Client: The site I'm looking at has a tryptophan on a helix, next to a loop bearing a phenylalanine. It belongs to the chi subunit of DNA polymerase III from Idiomarinaceae.

The target is: MARVTFYVVSNAAPAALLTAACQLIAQQFNQRRRIVVFNQDQTQAEAIDELLWQIPAERFIPHNLIGEGPLAGTPVLLGWDQPAAELSKQRNVVFNLRQQVPELTRQIQEIIDFVPADENGKELARERYRHYRQLGMQLATLPAPE

My 73-residue starting minibinder is: MAELTEEQIEHLKEAVKSFGPAAILNYPTFEKMFKHIRLRYPDVSLDQALEIFRKVVEENWSEYIEEVKEEEQ

Predicted starting complex, target first:
């Protein structure tokens, strides 16, 4: 049974959600976890790819877009529209940056999701929360890092 | 040309180690890393960056050599 943690982003600035995601990705990497990020589209994946060279400021977090990087991949894999089984292979933590709950394999144990600051985004997050609950997942909510 | 400080060199060595040997040899990954190295340190040349990568390989030689040989087989 997977655990889902929603991080609440209070800042409405355009990059605030992606910045918080990069900080949490770095935290999971520091715990020696292998990460996959399910992006809404290629543009969002490329934005995270660029930001991970900048956040955190003190080091480069190993990461790659699907289709680039080493054959075995790096600890942080960024995908958008590829099959969930391919993206999730040998990954400990899923980051969901999509508007909807992605097709998940039953091997996934930990999911990180977000509540954005805008009202439409909040409503979509409530729908994802209900969907995860209907799937029988354990749910938690925490403030996102600033 | 400007010389890198010891702190800058150590940051770059840590970055190379973090990506591992397969990522060091992967051209798109190296190109993105070099782009961002130059955004932080605009005067770094390609030769300086390659020298740092060479030093990381030398300091970790046996591990990298074993991995390279296995991939070629």
């Amino acid at each position: 049974m997977a655990r889902v943690t929603f991080y609440v982003v209070s800042n409405a600035a355009p990059a605030a959600l992606l910045t918080a995601a990069c900080q949490l990705i770095a935290q999971q990497f520091n715990q020696r976890r292998r990460i996959v990020v399910f992006n809404q589209d290629q543009t969002q994946a490329e934005a995270i790819d660029e930001l991970l060279w900048q956040i955190p400021a003190e080091r480069f977090i190993p990461h790659n877009l699907i289709g680039e990087g080493p054959l075995a991949g790096t600890p942080v894999l960024l995908g958008w529209d590829q099959p969930a089984a391919e993206l999730s292979k040998q990954r400990n933590v899923v980051f969901n940056l999509r508007q909807q709950v992605p097709e998940l394999t039953r091997q996934i144990q930990e999911i990180i999701d977000f509540v954005p600051a805008d009202e439409n985004g909040k409503e979509l997050a409530r729908e994802r929360y209900r969907h995860y609950r209907q799937l029988g997942m354990q749910l938690a909510t925490l403030p996102a890092p600033e | 040309m400007a010389e890198l400080t010891e702190e800058q060199i150590e940051h770059l060595k840590e970055a190379v180690k973090s990506f591992g040997p397969a990522a060091i040899l992967n051209y798109p990954t190296f190109e993105k890393m070099f782009k961002h190295i130059r955004l932080r340190y605009p005067d770094v040349s390609l030769d300086q960056a390659l020298e740092i990568f060479r030093k990381v390989v030398e300091e970790n030689w046996s591990e990298y050599i074993e991995e390279v040989k296995e991939e070629e087989q």

Consultant: Those are the target's W53 and F60. The binder's second helix covers them with M33, H36 and I37, while its first helix contributes A15 and F19. Binder K32 forms salt bridges with target D49 and E68, and binder H36 hydrogen-bonds to target E50. Every structure and outcome here is a computed prediction, with no laboratory measurement behind it.

Client: What does E14D/K32E/H36A in the binder do to binding strength?

Consultant: Predicted strength decreases, and no reliable pose emerges. K32E puts an acid where lysine paired with the target's D49 and E68, and H36A removes the hydrogen bond to its E50. Either could hurt. E14 only grazed the target, but the swaps aren't separated.

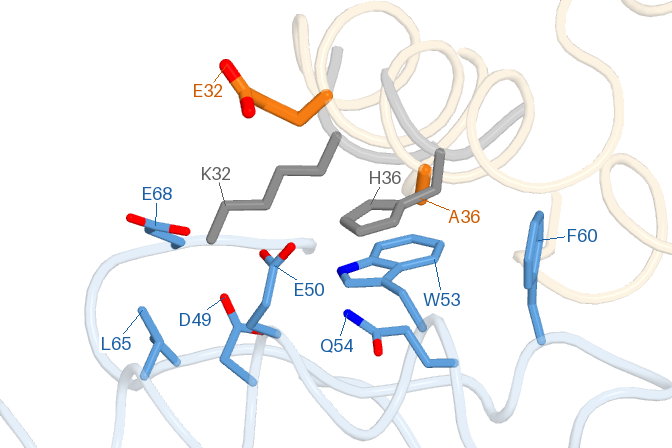
K32E/H36A laid onto the earlier pose near target D49, E50, W53 and E68, with old side chains gray, new ones orange and target residues blue. Throughout, dashed lines are the polar contacts of just the one model drawn; the text goes by what most predictions agree on, which may be fewer bonds.

Client: Does H11F/N26Y bind more tightly or more loosely than the start?

Consultant: Far more tightly, by prediction, so it becomes the current lead. Binder H11 only skimmed the target loop, whereas F11 rests against F60. Binder Y26 keeps asparagine's contact with target G69 and adds P70. Both rings plausibly bury more nonpolar surface, though neither earns the credit alone.

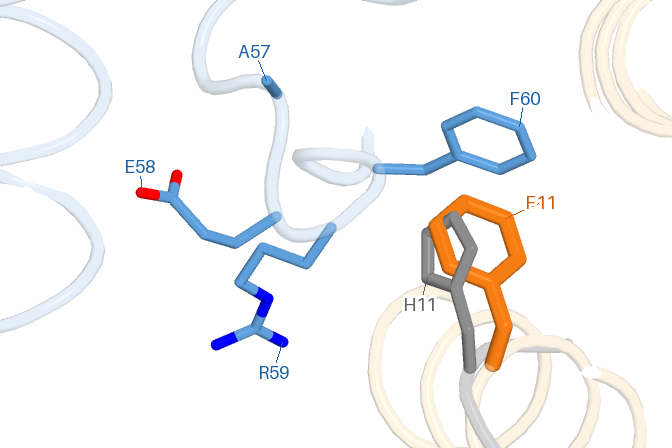
H11F beside target A57, E58, R59 and F60.

Client: Does Y26M/H36Y give the target a stronger partner than the current lead?

Consultant: No, a weaker one in the prediction. Binder M26 still touches target G69 and P70, and Y36 keeps the hydrogen bond to target E50 while adding Q54. Binder P28 loses touch with target E68, but the contacts don't really explain the drop.

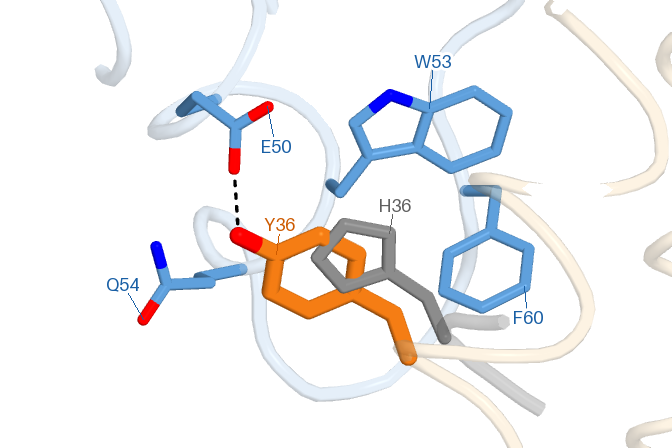
H36Y with target E50, W53, Q54 and F60.

Client: Is binding gained or reduced with T29E/R40Q?

Consultant: Predicted binding is greatly reduced, with no trustworthy pose. Binder T29 sat at the edge of target W53, N64 and E68, so glutamate there may be repelled by E68. R40Q also shortens the side chain that hydrogen-bonded to the target's A57 backbone.

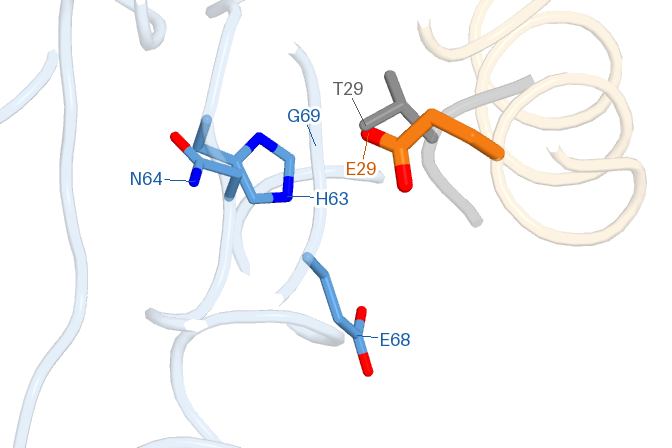
T29E near target H63, N64, E68 and G69.

Client: What is the impact of E14R/T29L/H36L?

Consultant: Modelled strength falls sharply, and the binder finds no convincing placement. E14 and T29 were marginal contacts, but H36 lay against target W53 and F60 and bonded to E50. Leucine cannot make that hydrogen bond, so I suspect H36L most.

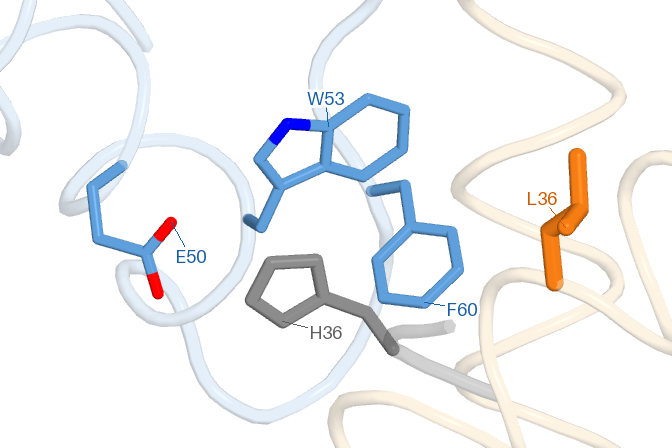
H36L laid onto the earlier pose, with target E50, W53 and F60.

Client: Tighter or looser with F19Y/K32D?

Consultant: Much looser is the prediction, without a dependable pose. Binder F19 nestled among target W53, F60, I61 and P62, where an added hydroxyl may be hard to bury. Aspartate at binder position 32 would face two target acids in place of a complementary lysine.

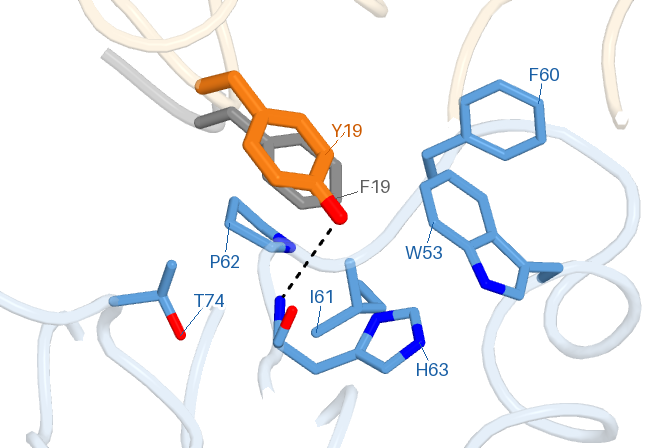
F19Y among target W53, F60, I61 and P62.

Client: Would M33R/R40I make a stronger partner?

Consultant: No, the expected partner is far weaker, and its position is uncertain. Binder M33 lay across target W53 and F60, probably a poor place to bury a charge. Isoleucine also cannot replace binder R40's side-chain hydrogen bond to the target backbone.

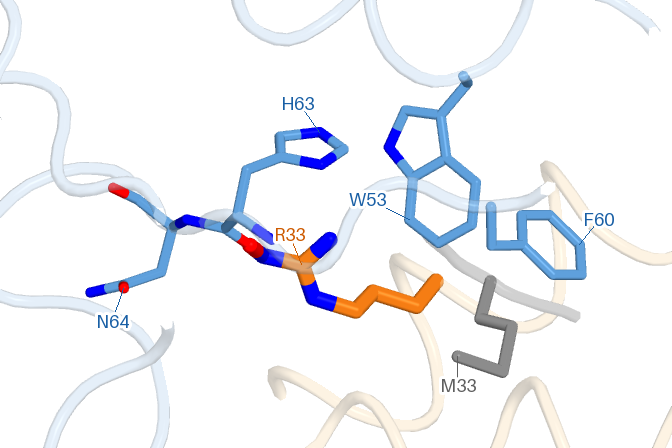
M33R beside target W53, F60, H63 and N64.

Client: Does K35R/H36R gain or lose binding?

Consultant: It loses heavily in the prediction, and no clear pose remains. Binder K35 hardly reached target E50. Arginines might seem to suit that acid, but binder H36 also fitted against target W53 and F60, which a long, charged side chain may do poorly.

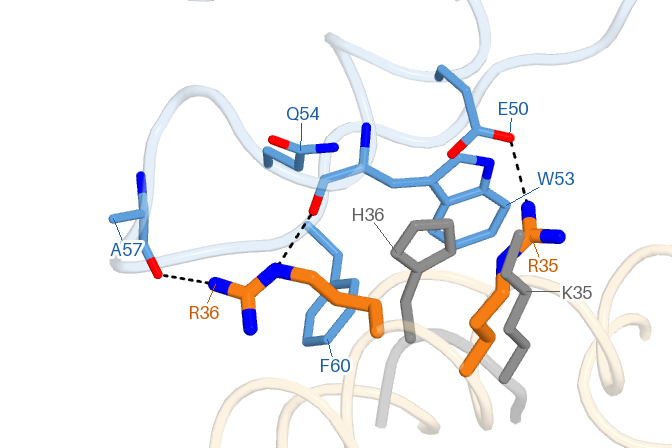
K35R/H36R near target E50, W53, Q54 and F60.

Client: How does S18V/F19L/I37M affect strength?

Consultant: Computed strength drops steeply, leaving no credible pose. Valine cannot make binder S18's hydrogen bond to target R59, leucine is smaller than the F19 ring, and methionine is floppier than I37, which touched target F60. Any of these could contribute.

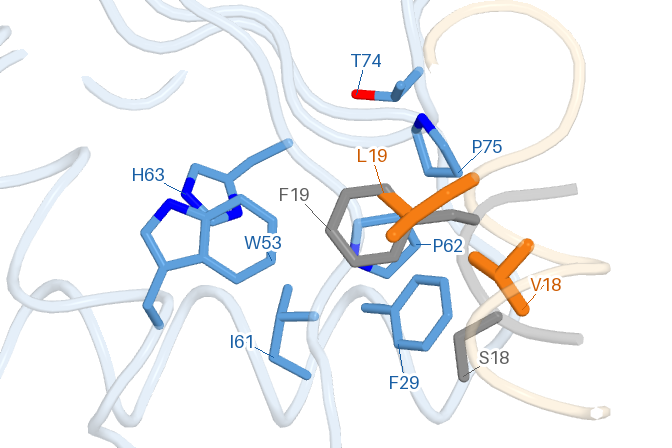
S18V/F19L near target W53, I61, P62 and P75.

Client: Does F11E/F34M hold more tightly or more loosely?

Consultant: Far more loosely, as modelled, and in a different pose. Binder F11 leaned on target F60; E11 touches R59 and F60 and hydrogen-bonds to the F60 backbone. Binder position 34 has no lasting target contact either way, so F34M might disturb the binder's own packing. An added hydrogen bond guarantees nothing.

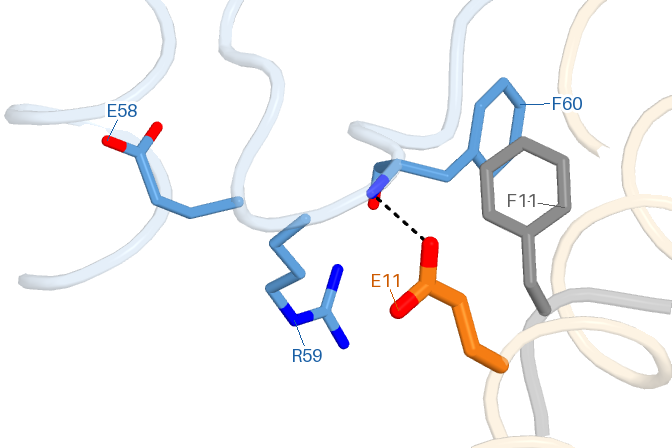
F11E with target E58, R59 and F60, the old binder laid onto the new pose.

Client: Is S18G/T29L/W61F a stronger partner?

Consultant: Yes, it is predicted to be stronger and becomes the current lead. Binder L29 settles against target N64, which threonine only brushed. G18 gives up the hydrogen bond to target R59, and binder position 61 makes no consistent contact before or after. Better filling at 29 is a plausible reason, which suggests the earlier T29L variant suffered from its other swaps.

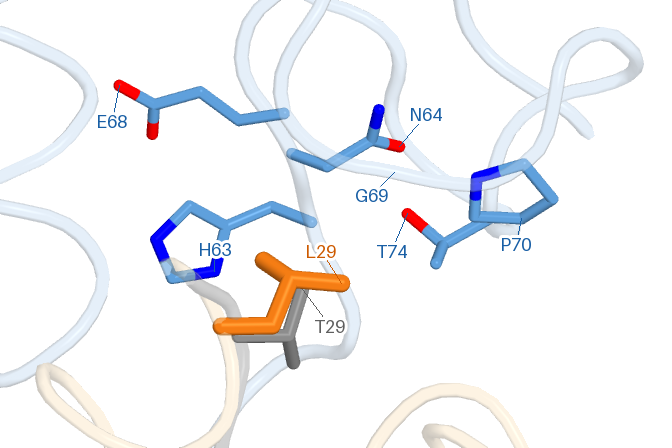
T29L beside target H63, N64, E68 and P70.

Client: Gained or reduced with K32R/R40L?

Consultant: Greatly reduced, the prediction says. Binder R32 keeps lysine's salt bridges to target D49 and E68 and its contact with W53. Binder L40 touches target F60 but loses the bond to the A57 backbone. That points toward R40L, as every variant replacing R40 has fared badly, though always alongside another swap.

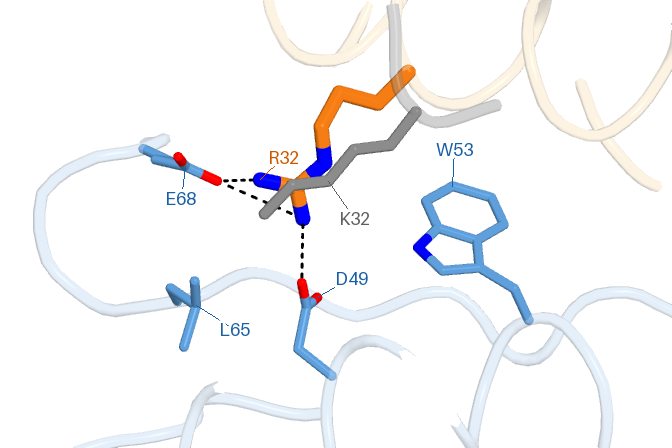
K32R with target D49, W53, L65 and E68.

Client: What happens to strength with I9W/P28K/K55E?

Consultant: It decreases in the model. Binder K28 touches target E68 as proline did, without forming a salt bridge, and positions 9 and 55 stay off the interface. The pose shifts: binder F11 and F19 lose contacts, while L25 reaches target P70 and V56 reaches F60. No single cause stands out.

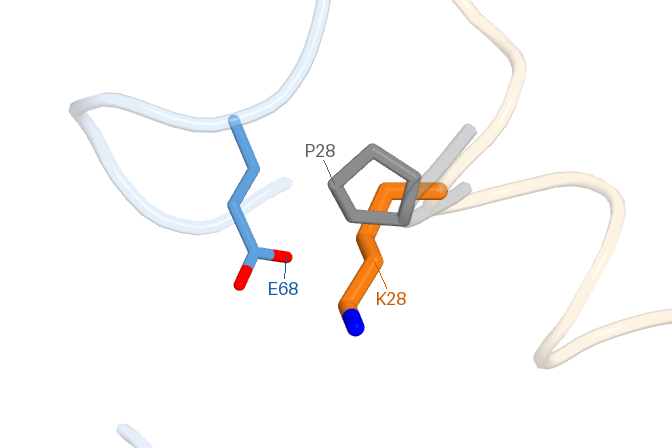
P28K next to target E68.

Client: Is A2S/G18A/M33L tighter or looser than the current lead?

Consultant: Looser, by prediction. Binder L33 touches target W53 and F60 just as methionine did, A18 loses glycine's faint contacts, and position 2 makes none. Again the pose shifts, and binder F11 and F19 lose contacts. Branched leucine may fit the two target rings less well, but that is only an inference.

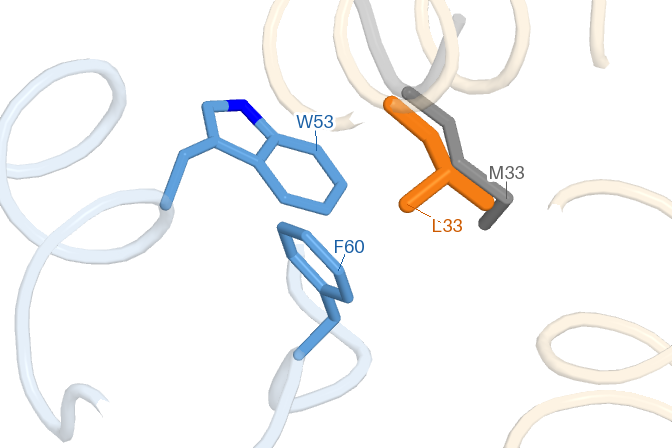
M33L against target W53 and F60.

Client: Does the target get a stronger partner from P28K/L46D?

Consultant: No, a roughly equivalent one is predicted, so the current lead stays. Binder K28 again simply touches target E68, and position 46 is off the interface. In a shifted pose, binder F11 and F19 lose contacts, while L25 gains target P70, and Y26 gains T74 and a hydrogen bond to the G73 backbone. These may cancel out.

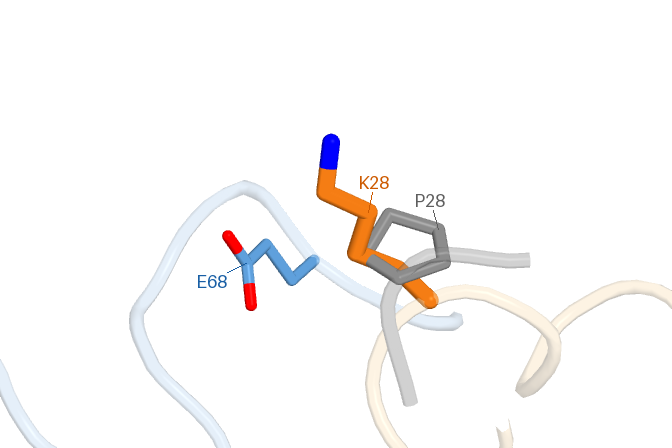
P28K alongside target E68.

Client: Is binding gained or reduced with Y26F/L29I?

Consultant: Gained, according to the prediction, making this the current lead. Binder F26 keeps target P70 but leaves G69, and I29 reaches W53 and E68 as well as N64. The pose shifts and binder F11 and F19 lose contacts, but the third helix engages: binder V56 meets target F60, and binder N60 touches P62 and hydrogen-bonds to the target's F60 backbone. Either swap could drive this.

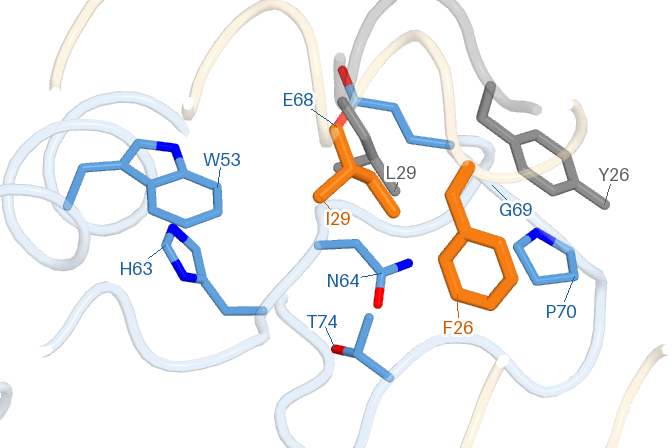
Y26F/L29I with target W53, N64, E68 and P70.

Client: What effect does Y41N/N60A/F61K have on strength?

Consultant: A large predicted decrease. Binder Y41 lay against target E58 and F60, and binder F61 against P62; neither replacement holds a contact. Binder A60 touches target T74 but cannot make asparagine's bonds to the R59 and F60 backbone. The pose shifts, and binder V56, Y64 and V68 lose contacts too, suggesting that this face helps hold the complex together.

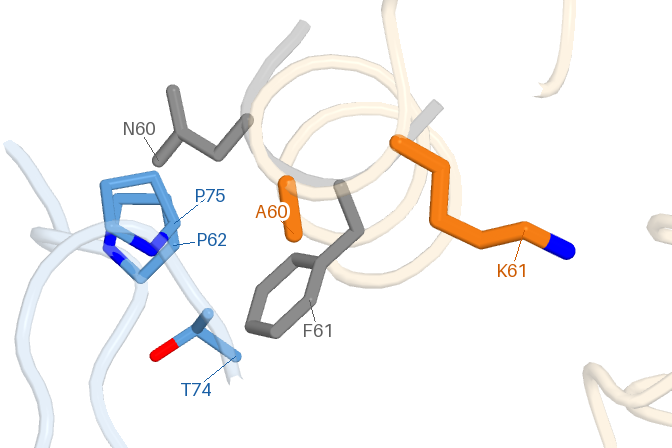
N60A/F61K near target P62, T74 and P75, the old binder laid onto the new pose.

Client: Which design comes out best overall?

Consultant: The Y26F/L29I variant, which carries H11F/S18G/N26F/T29I/W61F relative to the start. Its predicted binding is far better, with a confidently modelled interface.

Its sequence is: MAELTEEQIEFLKEAVKGFGPAAILFYPIFEKMFKHIRLRYPDVSLDQALEIFRKVVEENFSEYIEEVKEEEQ

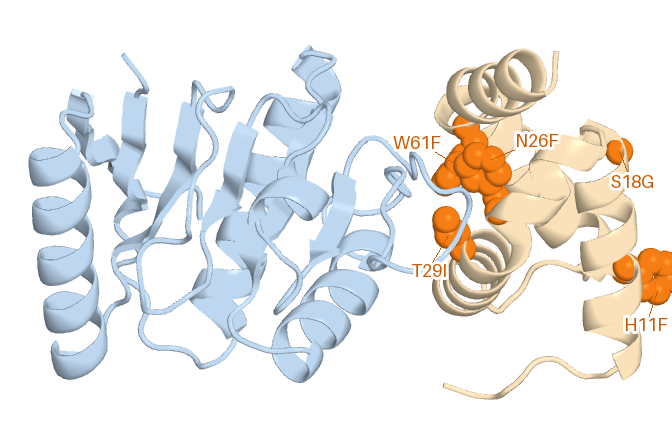
The whole final complex, with the target pale blue, the binder pale orange and side chains differing from the start as orange spheres.

Client: So what does this target want from a binder?

Consultant: The predictions favor nonpolar cover for target W53 and F60, supplied by binder I29, M33, I37, Y41 and V56. They also favor rings against the target's prolines: binder F26 on P70, F61 on P62, and Y64 on P62 and P75.

Around that core, they favor specific polar partners. Binder K32 bridges target D49 and E68, H36 bonds to E50, and R40 now pairs with E58. Binder N60 bonds to the target loop's backbone, and binder E63 pairs with target R32.

They argue against acids at binder positions 29 and 32, a charge at 33, replacing H36 or R40, and stripping positions 41, 60 and 61 together. Swaps at F19 also fared badly while the first helix lay on the target. Since every variant combines swaps, each single-position preference remains an inference.